# Nanobody variants against a Corynebacterium YPDG domain-containing protein

Target, a YPDG domain-containing protein from Corynebacterium (possibly one domain of it): AAQNDEFEPEYGDGNGKPGEDVTVPAPTFKDKDGKETKAPEGTKFTPGEGAPEGVKVDKTTGEITVPVPEGAKPGDKITVPVDVTYPDGTKDTVDVTVTV

Starting nanobody, numbered sequentially along the chain: EVQLVESGGGLVQPGRSLTLSCAASGFTLDDLYMGWYRQAPGKQRELVAAIVGVDPNYADSVKGRFTISRDNAKNSIYLQMNSLRPEDTALYYCAAIDFDKGRAEEYWGQGTQVTVSS

Predicted starting complex, target first:
């Protein structure tokens, strides 16, 4: 079975202030039964299509660093798409939200 | 900037073997996912085998018959196809995923035809 069907990555939301770098911790994974599990060894994490400029994703852990623009206003939301690529070459895409 | 060159396809009888080769150039680091995909007429392209570092992954339909291997010094992968069946007939593509450019970037070869027929 394809690994993107066997694993589901889950990120928490991020919060931060204008001019600050926000760290979103590495994702947890669940199996198809909803039980917590670990990603297969070799899973890679990259920013997805449309990720804001300056976003960094640790390709091994999946930890995200999001620069919040100096001009951001309270309540603004920054959406960071993250691609999770499994060792079999299949992928999940997850949108992560940082609220100012 | 990445180029993939496949070779080794051909016409073979059922039960025989073929080895496919794929040489990659233009990569700057060894952190690549490489793999073989195939597309039979009227079907969607499907994964055959992929290798990350030294760990292979196979489609269920080819496990025990096909072996993927990687030569990092030559930046190449190989697909040893044993016990070929008519159902293995397809255009076989080499693919690579480069993770060192920020976003995952996919590269594809032009394909090599494998035909298994009496």
């Amino acid at each position: 079975a394809a690994q993107n069907d066997e694993f589901e990555p889950e990120y928490g939301d991020g919060n931060g202030k204008p001019g600050e770098d926000v760290t979103v911790p590495a994702p947890t994974f669940k199996d198809k039964d909803g039980k917590e599990t670990k990603a297969p060894e070799g899973t890679k994490f990259t920013p997805g299509e449309g990720a804001p400029e300056g976003v960094k994703v640790d390709k091994t852990t999946g930890e995200i660093t999001v620069p919040v623009p100096e001009g951001a206003k309270p309540g603004d939301k920054i959406t960071v798409p993250v691609d999770v690529t499994y060792p079999d070459g299949t992928k999940d895409t997850v949108d992560v939200t940082v609220t100012v | 900037e990445v180029q993939l060159v496949e070779s080794g396809g051909g016409l073979v009888q059922p039960g025989r073997s073929l080895t496919l080769s794929c040489a990659a150039s233009g990569f700057t680091l060894d952190d690549l996912y490489m793999g073989w995909y195939r597309q039979a007429p009227g079907k969607q392209r499907e994964l055959v085998a992929a290798i990350v570092g030294v760990d292979p992954n196979y489609a269920d339909s080819v496990k025990g018959r096909f072996t993927i291997s990687r030569d990092n010094a030559k930046n190449s992968i190989y697909l040893q196809m044993n016990s070929l069946r008519p159902e293995d007939t397809a255009l076989y593509y080499c693919a690579a995923i480069d993770f060192d450019k920020g976003r995952a970037e996919e590269y594809w070869g032009q394909g090599t035809q494998v035909t298994v027929s009496s």

Every structure and outcome here was predicted, and none was measured.

## 1. Gly102 to Pro and Arg103 to Gly

In the binder's CDR3, Gly102, which grazed target Thr46 and Pro47, became Pro, and Arg103, which lay against target Pro47 and Glu49, became Gly. Predicted binding was weaker, so the start remained the template, the best design so far. No reliable pose emerged, and the two effects could not be separated.

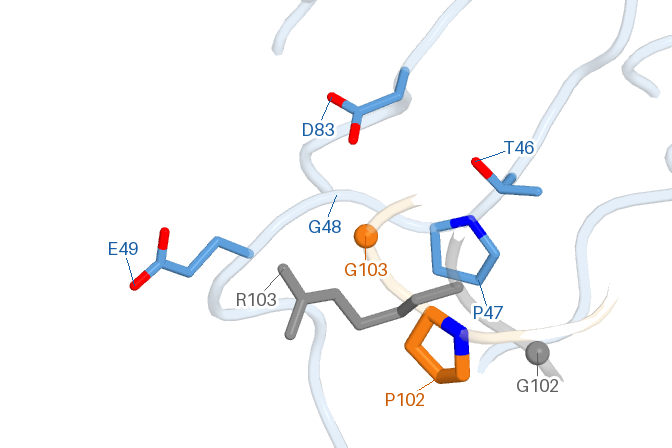
Gly102 to Pro and Arg103 to Gly, laid onto the template's pose near target Thr46 to Glu49, with old side chains gray, new ones orange and target residues blue. In every panel, a dashed line is a polar contact in that particular model; the text goes by what most predictions agree on, which may be fewer bonds.

## 2. Tyr33 to Trp

Tyr33 in CDR1 hydrogen-bonded to the target's Gly42 backbone and touched its Lys44, Thr85 and Pro87. With Trp there, predicted binding was far stronger, and this variant became the template. Trp33 bonded instead to the backbone of target Pro87 and covered Pro87, Asp88 and Gly89. The larger indole probably suited this turn by combining a broad face with a hydrogen-bond donor.

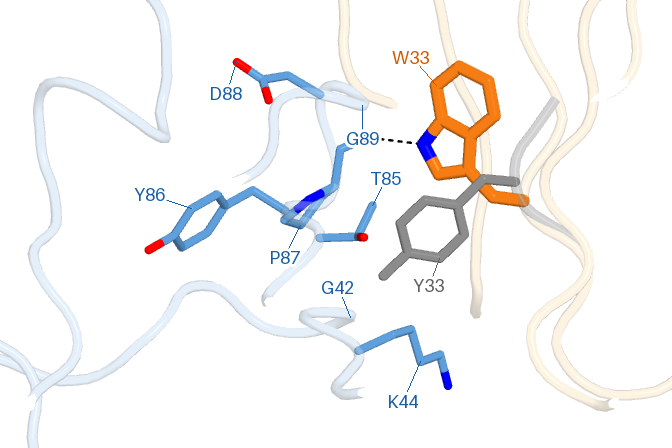
Tyr33 to Trp, with target Gly42, Lys44 and Thr85 to Gly89.

## 3. Phe99 to Asn

Asn replaced CDR3's Phe99, which rested on target Lys44, Thr46 and Thr85. By the model, the variant was far less likely to bind, and it was dropped. Its placement was uncertain, but a small polar amide presumably could not replace a ring against the nonpolar parts of lysine and threonine.

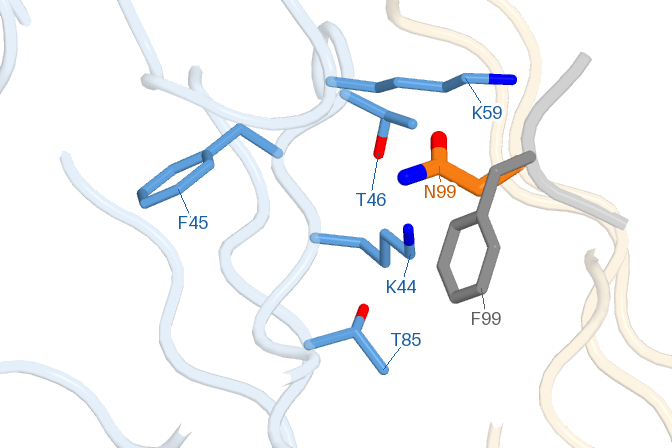
Phe99 to Asn, laid onto the template's pose near target Lys44, Thr46 and Thr85.

## 4. Asn57 to Phe and Arg103 to Gly

Asn57 in CDR2 touched target Asp88, while binder Arg103 now lay along target Gly48 and Glu49. Mutating them to Phe and Gly was expected to reduce affinity, and neither mutation was kept. Phe57 still met Asp88, whereas Gly103 only brushed target Thr46 and Pro47. The lost arginine packing was a plausible cause, though this pair alone could not establish it.

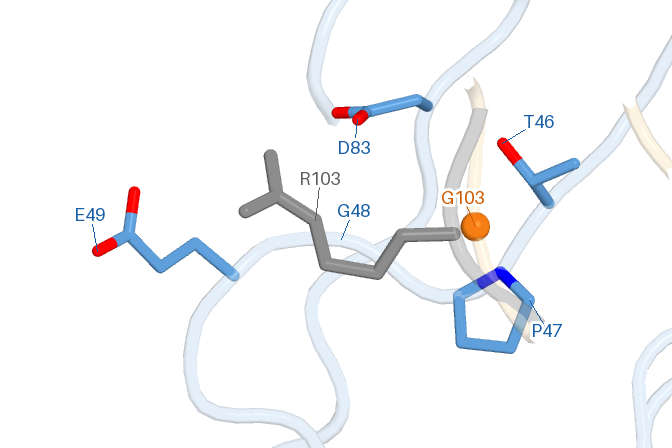
Arg103 to Gly, with target Thr46 to Glu49 and Asp83.

## 5. Arg103 to Asp

Binder Arg103, in contact with target Gly48 and Glu49, became Asp. Predicted binding was far weaker, and the template stood. The model settled on no pose. A likely reason was that the mutation brought a negative charge toward the target's acidic Glu49 and Asp83.

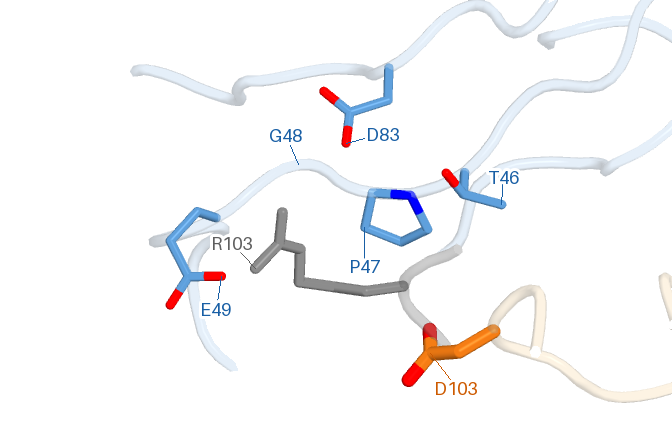
Arg103 to Asp, near target Gly48, Glu49 and Asp83.

## 6. Arg103 to Gly

The same binder arginine, lying along target Gly48 and Glu49, was changed to Gly on its own. The model judged this variant less likely to bind, so Arg stayed. Gly103 scarcely reached target Thr46 and Pro47. Removing the side chain was thus enough to incur a penalty, probably through lost packing, but it cost less than reversing the charge.

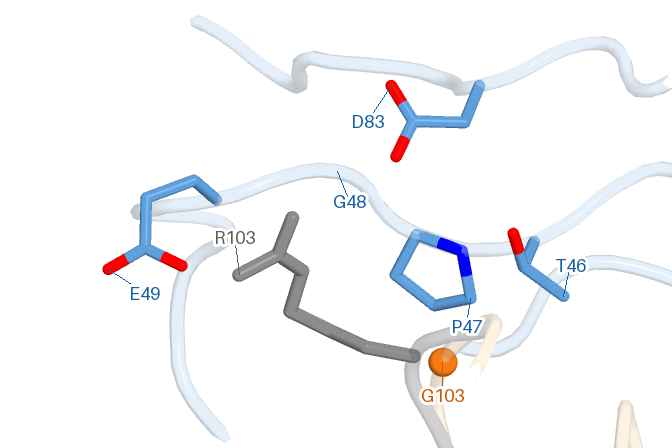
Arg103 to Gly, beside target Thr46 to Glu49.

## 7. Asn57 to His and Gly102 to Phe

Binder Asn57, against target Asp88, became His, and binder Gly102, which skimmed target Thr46 and Pro47, became Phe. Together they were expected to enhance affinity, and both entered the template.

His57 kept the Asp88 contact, Phe102 settled against target Pro47 and Ala51, and binder Arg103 gained a hydrogen bond to the Pro47 backbone. Salt bridges were lost from binder Asp31 to target Lys44 and Lys59, and from binder Asp100 to Lys59. The new contacts may have outweighed those bridges, although neither mutation could be credited alone.

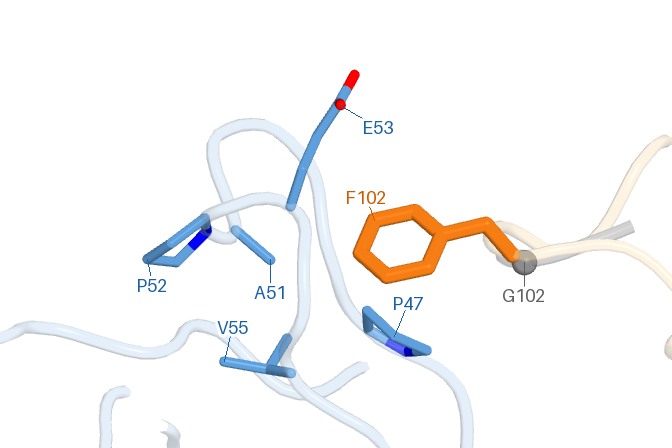
Gly102 to Phe, with target Pro47, Ala51, Pro52 and Val55.

## 8. Trp33 to Leu and Phe102 to Pro

Binder Trp33 covered the target's Pro87 to Gly89 turn, and binder Phe102 touched target Pro47 and Ala51. With Leu and Pro in their places, predicted binding was much weaker, and the pair was discarded. No dependable pose resulted; removing aromatic rings from two separate patches probably left too little packing.

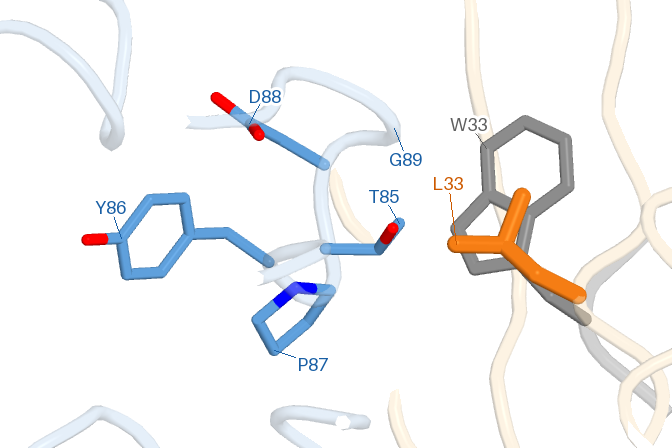
Trp33 to Leu, with target Thr85 to Gly89.

## 9. Trp33 to Tyr and Phe99 to Ile

Binder Trp33, bonded to the backbone of target Pro87, returned to Tyr, while binder Phe99, against target Lys44, Lys59 and Thr85, became Ile. The variant was far less likely to bind, by the model, and was set aside. Its contacts were uncertain. Variant 2 suggested that losing Trp contributed, but the share due to Ile remained unknown.

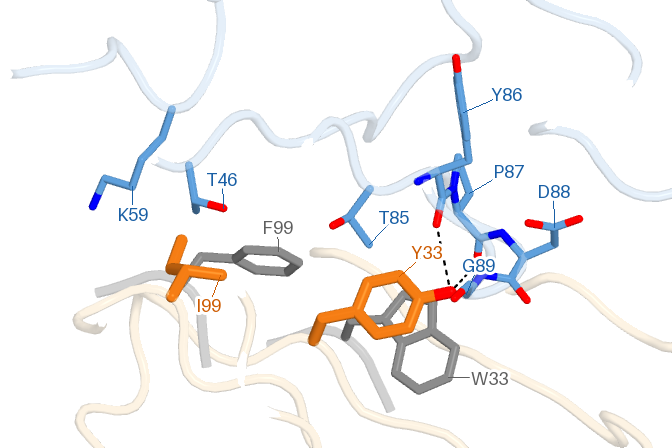
Trp33 to Tyr and Phe99 to Ile, with target Thr46, Lys59 and Thr85 to Gly89.

## 10. Phe99 to Trp and Arg103 to Lys

Binder Phe99 sat on target Lys44, Lys59 and Thr85. Binder Arg103 bonded to the target's Pro47 backbone, touched Gly48 and Glu49, and formed a salt bridge with Asp83, close to the like-charged Lys91. Substituting Trp and Lys was expected to reduce affinity greatly, so the template was retained. The model could not place the variant reliably. Aromaticity and charge were both conserved, which suggested that exact shape mattered at one or both positions.

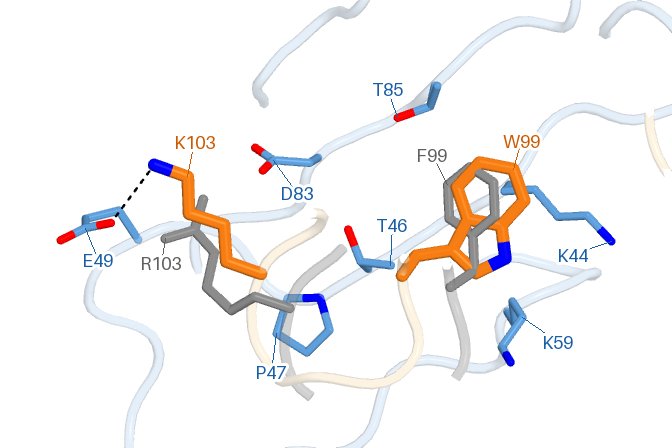
Phe99 to Trp and Arg103 to Lys, with target Lys44, Pro47, Lys59, Asp83 and Thr85.

## 11. Trp33 to Gln

Gln replaced binder Trp33, which spanned target Pro87 to Gly89 and bonded to the Pro87 backbone. Predicted binding was weaker, and Trp was kept. Gln33 hydrogen-bonded to the backbones of target Tyr86 and Pro87 but rested only on Pro87. Binder Ala50 and His57 picked up contacts with target Asp88 and Pro87, respectively. These additions apparently did not make up for the indole's broad coverage.

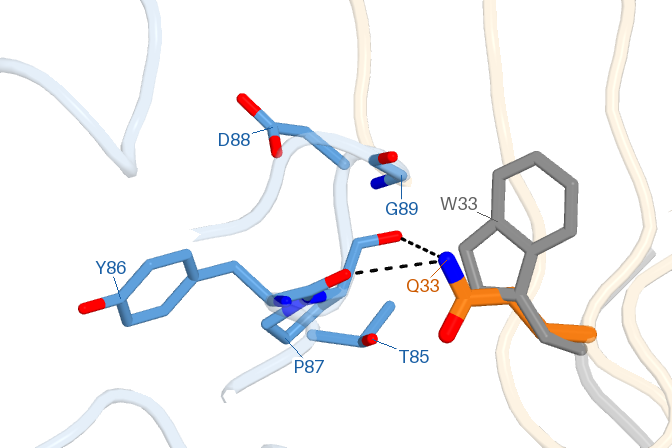
Trp33 to Gln, beside target Thr85 to Gly89.

## 12. Phe99 to Val

Binder Phe99, in contact with target Lys44, Lys59 and Thr85, became Val. The model rated the variant far less likely to bind, leaving the template unchanged. There was no trustworthy pose to inspect, but hydrophobicity alone seemed insufficient: short, branched Val probably could not span the surface that Phe covered.

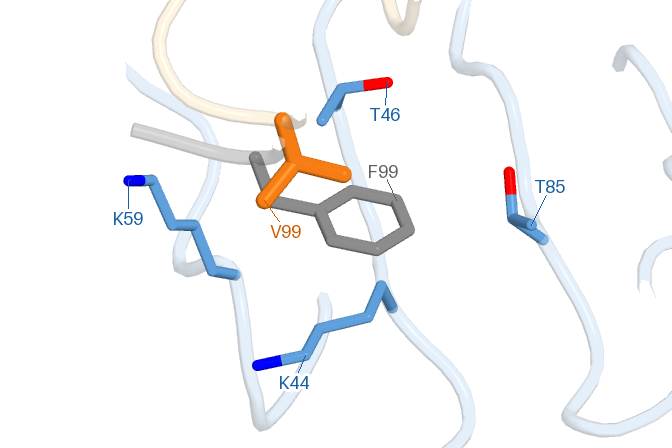
Phe99 to Val, with target Lys44, Thr46, Lys59 and Thr85.

## 13. Asp55 to Tyr

Asp55 in CDR2 sat close to target Glu41, another negative charge. Its mutation to Tyr was expected to enhance affinity and was carried forward. Tyr55 both leaned on Glu41 and hydrogen-bonded to it, and binder His57 added a contact with target Pro87. The gain plausibly came from exchanging a repulsion for a neutral, complementary partner.

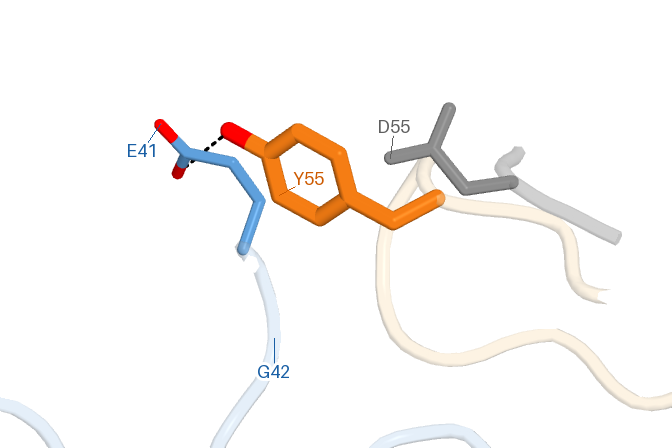
Asp55 to Tyr, with target Glu41 and Gly42.

## 14. Phe102 to Tyr

Binder Phe102, against target Pro47 and Ala51, acquired a hydroxyl by becoming Tyr. Predicted binding was weaker, so Phe remained. Tyr102 kept Pro47 and bonded to the backbones of target Pro52 and Val55, but left Ala51. Target Lys59 lost its contact with binder Phe99 and paired with binder Asp100. Perhaps the new bonds did not repay the lost packing and the cost of stripping water from the hydroxyl.

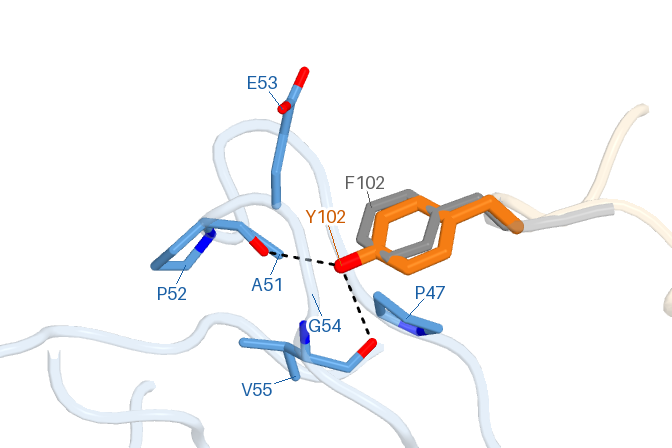
Phe102 to Tyr, with target Pro47 and Ala51 to Val55.

## 15. Phe99 to Leu and Phe102 to Ser

Binder Phe99 now touched target Lys44, Thr46, Lys59 and Thr85, with its backbone bonded to Lys59, while binder Phe102 met target Pro47 and Ala51. Changing them to Leu and Ser made binding far less likely, by the model, and neither was adopted.

Leu99 reached only Lys44 and Thr85, and Ser102 made little contact. Binder Arg103 lost its links to target Pro47, Gly48 and Asp83. New salt bridges from binder Asp31 and Asp100 to Lys59 apparently could not offset the looser CDR3 packing.

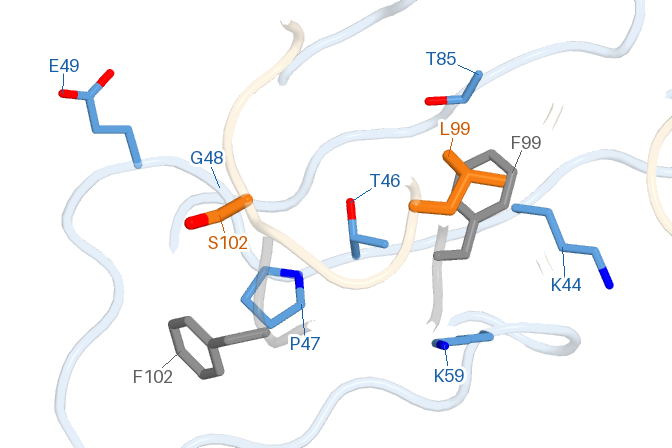
Phe99 to Leu and Phe102 to Ser, with target Lys44, Thr46 to Glu49, Lys59 and Thr85.

## 16. Phe102 to Pro

Pro replaced binder Phe102, which lay on target Pro47 and Ala51. This was expected to reduce affinity sharply, and the template stood. Pro102 hardly reached Pro47, binder Arg103 lost its bond to that residue, and target Lys59 again left binder Phe99 for Asp100. Besides removing the aromatic ring, proline may have constrained the backbone and displaced its neighbours.

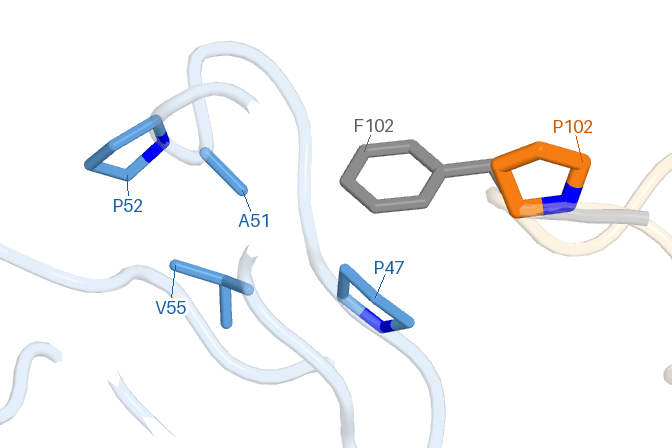
Phe102 to Pro, with target Pro47, Ala51, Pro52 and Val55.

## 17. Tyr55 to Lys and His57 to Ala

Binder Tyr55, bonded to target Glu41, became Lys, and binder His57, against target Pro87 and Asp88, became Ala. Predicted binding was far weaker, and both mutations were dropped. Lys55 formed a salt bridge with Glu41, but Ala57 had no lasting contact, and binder Arg103 lost its bond to target Pro47. The charge pair seemingly did not compensate, though neither mutation was tested alone.

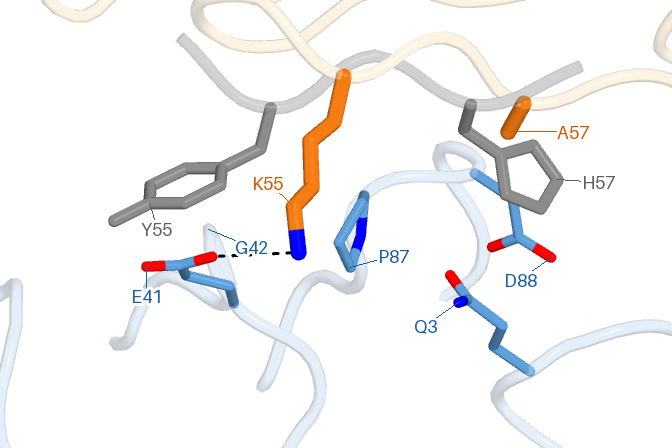
Tyr55 to Lys and His57 to Ala, with target Glu41, Pro87 and Asp88.

## What this target wants from a binder

The best design overall was variant 13, carrying Tyr33 to Trp, Asp55 to Tyr, Asn57 to His and Gly102 to Phe. Its predicted binding was far stronger than that of the start, and its interface was modelled with confidence.

Final nanobody: EVQLVESGGGLVQPGRSLTLSCAASGFTLDDLWMGWYRQAPGKQRELVAAIVGVYPHYADSVKGRFTISRDNAKNSIYLQMNSLRPEDTALYYCAAIDFDKFRAEEYWGQGTQVTVSS

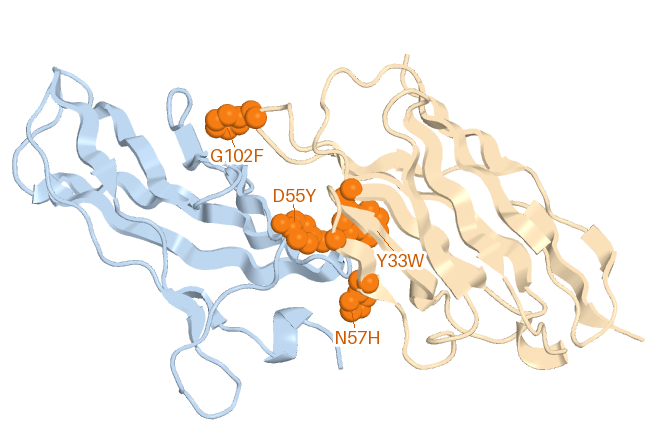
The final complex, with the target pale blue, the binder pale orange and side chains that differ from the start as orange spheres.

The predictions favored aromatic binder residues on three target patches: Trp33 on the Pro87 to Gly89 turn, Phe99 across Lys44, Thr46, Lys59 and Thr85, and Phe102 on Pro47 and Ala51. They also favored the binder's long, positive Arg103 near target Glu49 and Asp83, and its neutral, hydrogen-bonding Tyr55 beside target Glu41. Binder His57 touched target Pro87 and Asp88, but its own contribution was never isolated.

They argued against smaller side chains at binder positions 33 and 99, Pro or Tyr at 102, Gly at 103, and Asp facing the target's acids at 55 or 103. Extra hydrogen bonds and salt bridges repeatedly failed to raise predicted affinity when aromatic packing was lost in exchange.